Minibinder design against a DUF4194 domain-containing protein

The target is a DUF4194 domain-containing protein from Burkholderiales.

Target sequence: MSLTTELREKLAKTTVTMERFREIATRLLSYGVLVRDEDRTEQALYDETRQVESLLSEYFEVVGMYLHHDVNAQFFRLYAPGAVVDGIREDTFSPVPSLKARVSTDFVAAAIALRFLYQEKLNQGLIDTQAEALISVDDLALTLITQLKRQLPERDGERMGLLAELKRHRLLRYSSTFSVSDEDAYLAIRPTILGVVSNEALAVAMDADGEIEPVMQVEEPQE

Starting binder: MKFTIDPEELIELFRKLDESTKKELKERLKSGDEKERFRALLYIMDKNGGELWFFFYFEVKDD

Predicted complex (target, then binder):
């Protein structure tokens, strides 16, 4: 019995068609994430994904990927296996393909600033029923300056492009009528933002560069 | 769960920095402060063309 035939038999016990299963899998492979609250299309895909979660997980495990479901925040995220725990790639057996995006410095800075703002709102109990935090563009601009010593792009078109990129990665949401120049317009930071972290790669890079050894005086305990 | 910069690419970019810049970054990173790590990351990105690969990691275990 072929894998496709077996899949069809298992799907026949659900309301999810083979075509729909393919759409779900393709979106997860392309975007890495499904968030129920993104729009009506993604809401439907999320609800259907729940019906076939185990089957999707079996499929992705065959290709070495892990499907994570955050039930509380109502999102799925697809991960490459073999997380780089040590930052070492000594496992020369061709790393399993990872989900990745080519991003600008402005994108990374904005994502970090959004994470700081989300955490602040969460600590203050200012998270809505959809687990989102509302901010203004000015809130984002201020956080960039105060926390990261950076500025948003000066031009509205560049600002809008940046926000659109963040939305494409499901890190924030805004209405179809949103305007970056509108002082009263709000951005909704999604809980997916909590996954944005710094890594240890910089420490590894410093250790690998033997020419920066004076860090030894930094190793001295201050207490 | 992590959403972060490709470690291998970051190591390569750091190695391309001049020595005074490397020394300055080491000084800023003494505290282990997460904000300083983010600021250093952004600085390195700017010095090297302004784009990097951003990875999704599943952290297997934190014990």

All structures and binding effects here are computed, not measured.

1. Basically, D46V/F58E pushes predicted binding sharply downward. Binder D46 starts out hydrogen bonded to target T105 and salt bridged to target R150, and valine can make neither bond. Binder F58 has no steady partner, so D46V is the likelier cause, though the variant cannot be placed reliably. The start remains the best design so far.

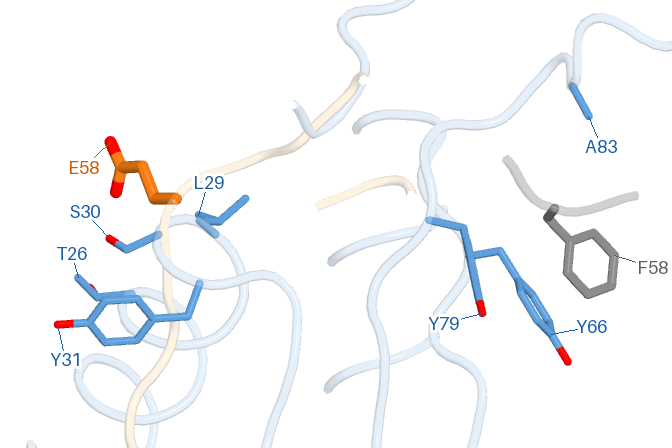
F58E laid onto the earlier pose near target Y31, Y66 and Y79, with the old side chain gray, the new one orange and target residues blue. The close-ups each come from a single predicted structure, whose polar contacts are dashed; only those that persist from model to model count as bonds in the text.

2. When you put L10I/F58I into the binder, predicted affinity falls. Binder I10 keeps leucine's contacts with target A201 and L202, and I58 reaches target Y79. The pose shifts, however, and binder E9 loses its salt bridge to target R102, which may outweigh the new packing. Both changes are dropped.

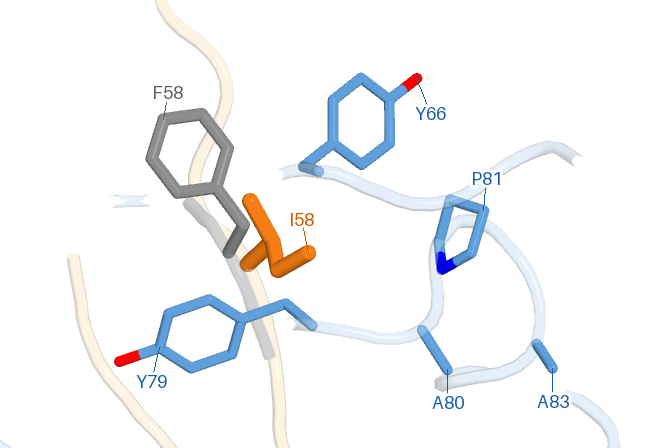
F58I with target Y66, Y79 and P81.

3. The L42E/E51D variant is predicted to be a far weaker binder, has no dependable pose and is discarded. L42, on the binder's third helix, normally sits against target T105, V108, A109, L148 and R150, and burying a carboxylate in this largely nonpolar patch is probably costly. E51D also shortens a side chain that pairs with target R102.

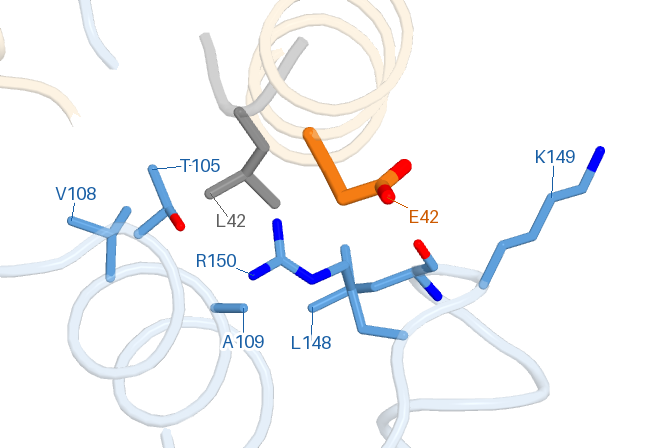
L42E with target V108, A109 and L148.

4. Consider M1L/K30Q. Relative to the best design so far, computed affinity is lowered, so neither is kept. Binder L1 finds target Y79, while position 30 has no lasting contact either way. The cost may lie in the shifted pose, which breaks binder F3's backbone hydrogen bond to target V197 and binder K22's salt bridge to target D209.

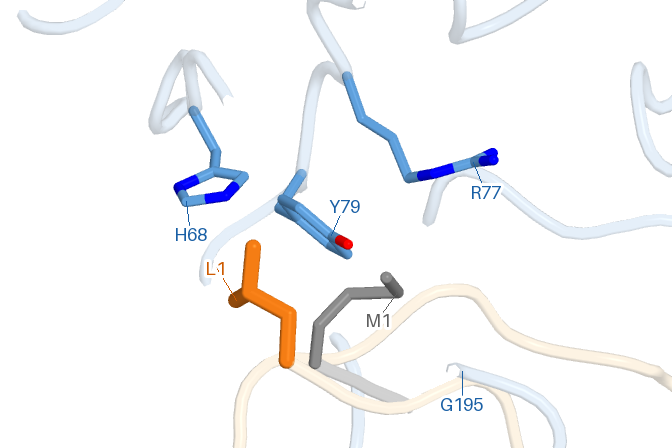
M1L with target R77, Y79 and G195.

5. Provided K2Q/K22N is present, the binder's hold is expected to loosen. Position 2, in the first strand, moves from target V197 to R77 and G195, taking over binder F3's backbone bond to G195. In the second helix, the shorter, neutral N22 loses the salt bridge to target D209, a plausible cost. The pair is set aside.

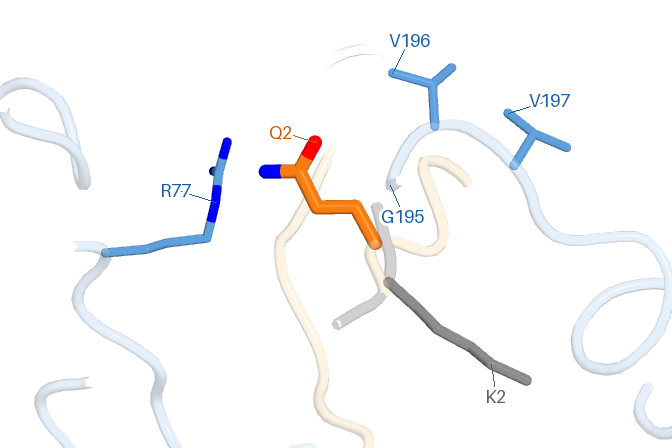
K2Q with target R77, G195 and V197.

6. Basically, E9W/E27Q pushes modelled binding downward. Binder E9, in the first helix, pairs with target R102, whereas tryptophan finds no stable partner. Binder E51 also loses its packing against target R102 and V103. Position 27 has no steady contact before or after, so suspicion falls on the lost charge pair. Neither change stays.

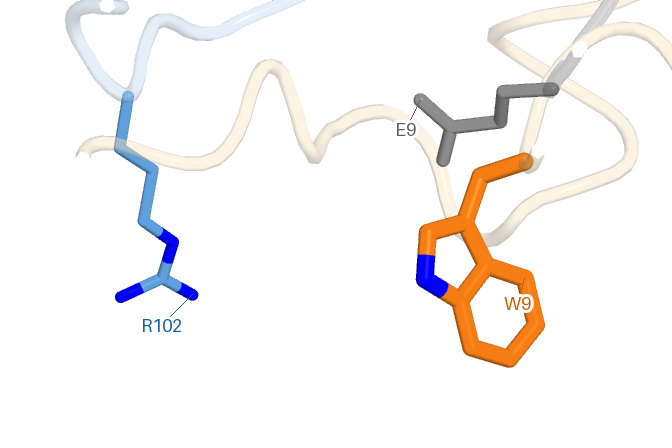
E9W with target R102.

7. When you put I11W/F38L into the binder, computed affinity falls. The bulky W11 leaves target V204 and spreads over A205, A208, D209 and I212. In the binder's third helix, L38 keeps target I112, F116 and V197 but loses S198. Leucine may fill this site less well than a ring, although the pose also moves. Both are dropped.

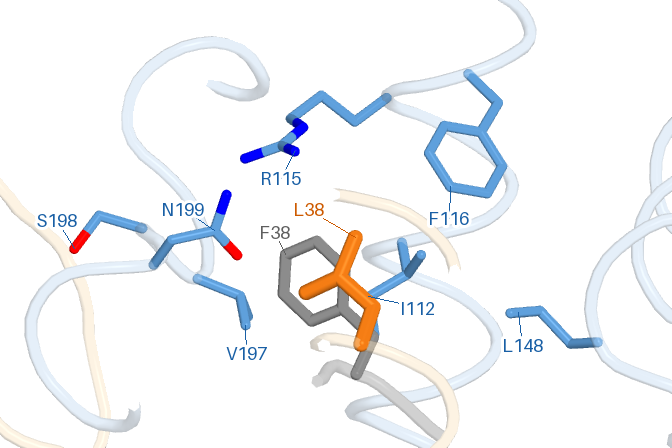
F38L with target I112, F116, V197 and S198.

8. The E9W/F54V variant is built from the best design so far, still the start, and is predicted to be the weaker binder. The salt bridge from position 9 to target R102 disappears again. In the binder's second strand, V54 keeps the backbone bond to target A101 but no longer reaches V108. Either loss could matter, and neither change is kept.

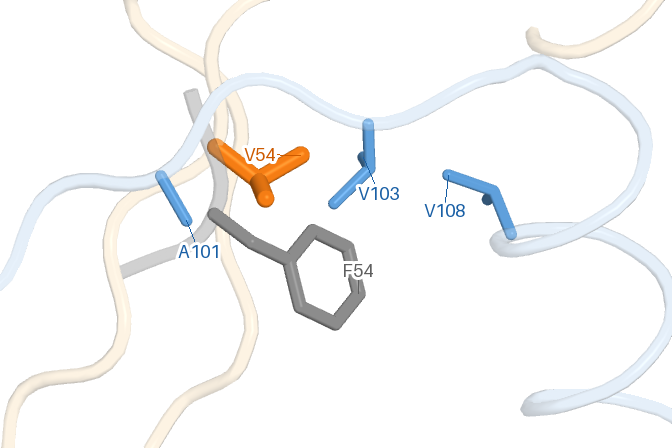
F54V with target A101, V103 and V108.

9. Consider E51W/W53F. Predicted affinity is greatly lowered, and the pair is rejected. Both positions lie in the binder strand that pairs with target L99 to V103. Tryptophan cannot replace E51's salt bridge to target R102, and phenylalanine offers less surface to target K100, A101 and R102. Without a trustworthy pose, these explanations are tentative.

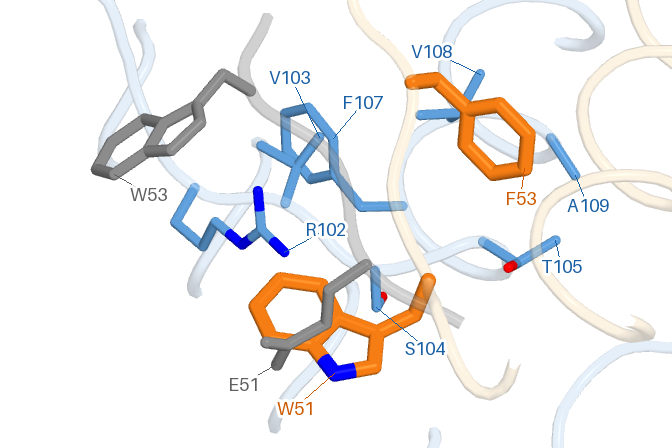
E51W/W53F laid onto the earlier pose near target R102, V103 and S104.

10. With E19D/F38R present, the binder's hold is expected to loosen. D19 ends a close approach of like charges with target D209, which should help. But R38 loses target F116, V197 and S198 and touches only I112 and L148, suggesting that a flexible, charged chain suits this hydrophobic site poorly. The start is retained.

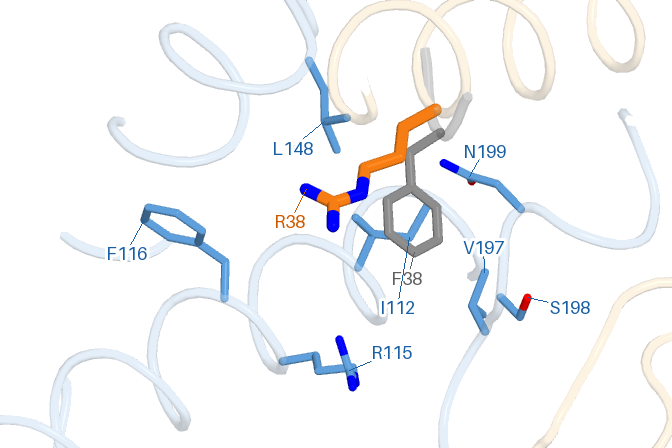
F38R with target I112, R115, F116 and L148.

11. Basically, F38Y/L52M pushes predicted binding upward. Binder Y38 keeps a ring against target I112, F116 and V197, reaches L202, and adds hydrogen bonds to target R115 and the V197 backbone. Binder M52 simply preserves the backbone bond to target V103. The tyrosine hydroxyl is the likelier source of the gain, though it is not tested alone. This variant becomes the best design so far.

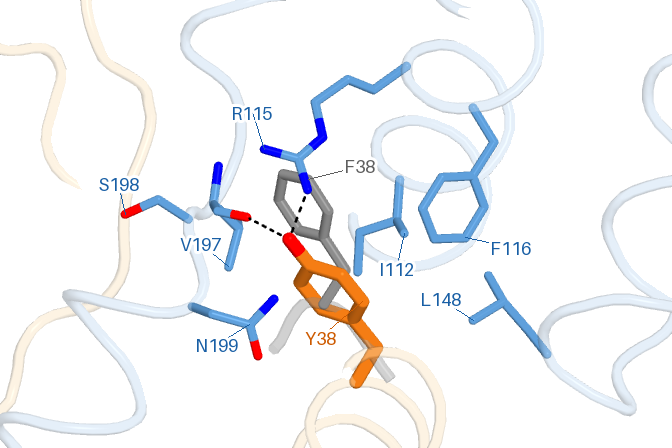
F38Y with target I112, R115, F116 and V197.

12. When you put D46P/K61G into this new design, predicted affinity falls steeply, and no reliable pose emerges. Binder K61 only grazes target D86. Proline at 46, like valine earlier, cannot make aspartate's bonds to target T105 and R150, and it may also distort the helix. Both changes are discarded.

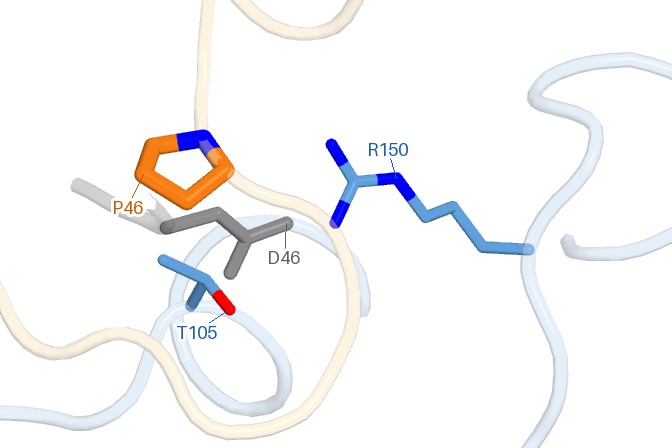
D46P with target T105 and R150.

13. The L10M/G32S variant is modelled as neither stronger nor weaker than the best design so far, and is not adopted. Binder M10 keeps target A205 but loses L202, while loop position 32 still has no steady contact. Small packing gains and losses elsewhere appear to cancel.

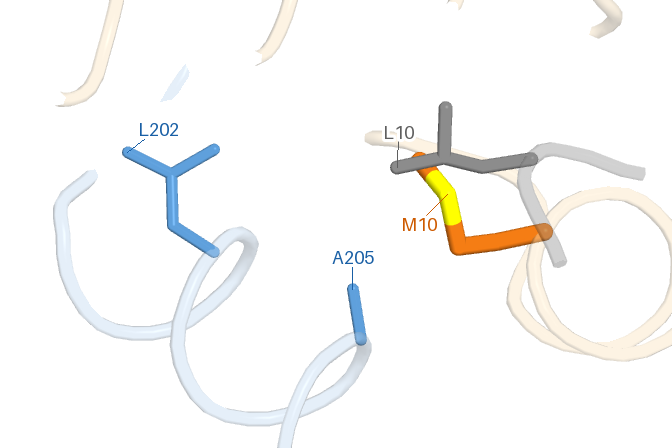
L10M with target L202 and A205.

14. Consider F3M/W53D. Relative to the best design so far, predicted affinity is raised. Binder M3 keeps its backbone bonds to target G195 and V197, and its flexible side chain extends the packing from V196 to F107, V108 and V197. Binder D53 trades some of tryptophan's packing for salt bridges to target K100 and R102. Either could contribute, and both are carried forward.

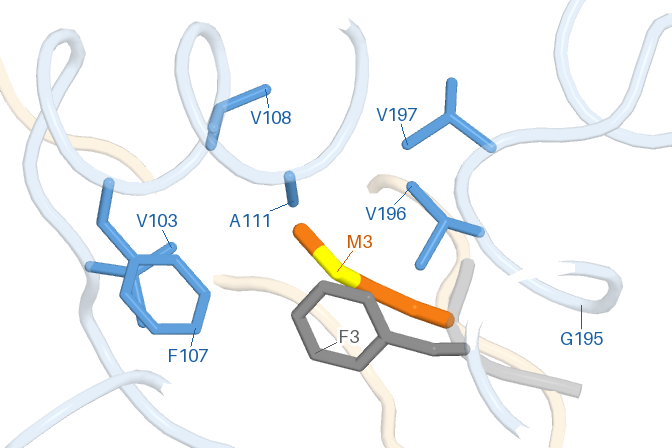
F3M with target F107, V108, V196 and V197.

15. Provided E34L/D53W is present, the binder's hold is expected to stay about the same. Binder L34 loses the salt bridge to target R115, and W53 exchanges its charge pairs for packing along target K100 to R102. This hints that M3 matters more than D53 in trial 14, though E34L clouds the comparison. Neither change is adopted.

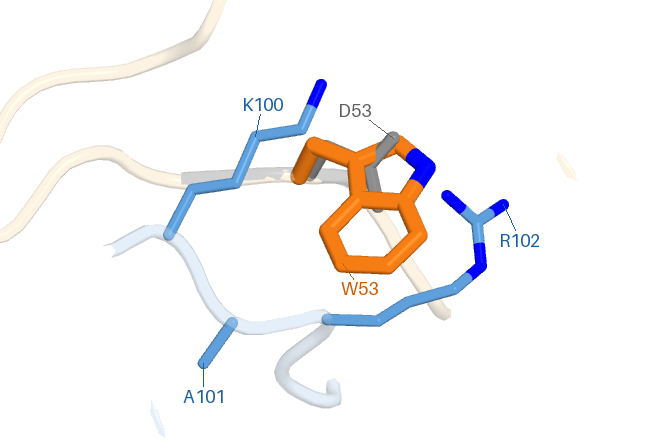
D53W with target K100, A101 and R102.

16. Basically, K2Y/E51S pushes computed binding downward. Binder Y2 rests more fully on target G195, but S51 offers target R102 hydrogen bonds in place of a salt bridge, and binder I11 loses target D209. The missing charge may be responsible. Both changes are dropped.

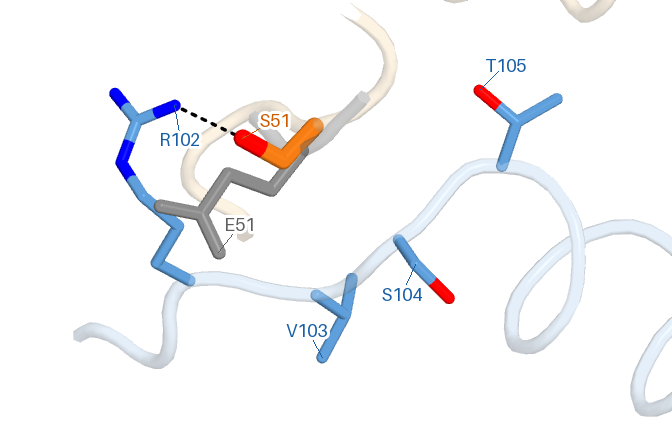
E51S with target R102, V103 and S104.

The best design overall comes from trial 14. It carries F3M/F38Y/L52M/W53D and is predicted to bind far better than the start.

Final binder: MKMTIDPEELIELFRKLDESTKKELKERLKSGDEKERYRALLYIMDKNGGEMDFFFYFEVKDD

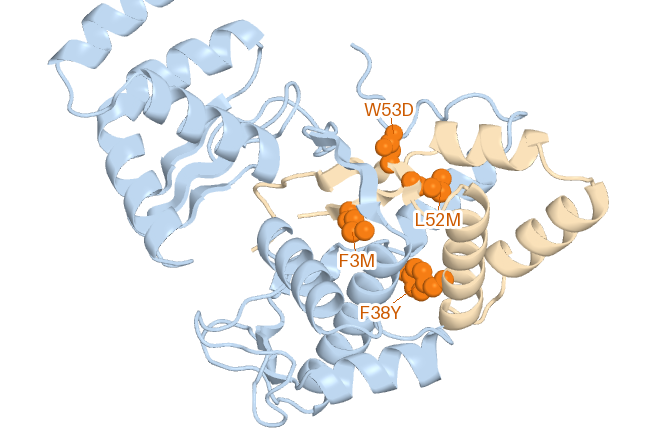
The final complex, with the target pale blue, the binder pale orange and the side chains that differ from the start as orange spheres.

The predictions favor a binder that grips this target with two strands and a helix. Binder positions 52, 54 and 56 pair through their backbones with target V103, A101 and L99, and position 3 pairs with target G195 and V197. Hydrophobic side chains that reach target V108, as binder M3 and F54 do, appear to suit these strands. Glutamates at binder 9 and 51 complement target R102, while position 53 seems to accept aspartate or tryptophan. On the helix, the favored set is tyrosine at 38 for ring packing and hydrogen bonds, leucine at 42 for the nonpolar patch, and aspartate at 46 for target T105 and R150.

The predictions argue against charge at binder 38 or 42, smaller aliphatic side chains at 38 or 54, and replacing E9, D46 or E51, with even aspartate at 51 appearing only in a much poorer variant. Because every change is tested in a pair, each preference for a single position remains an inference.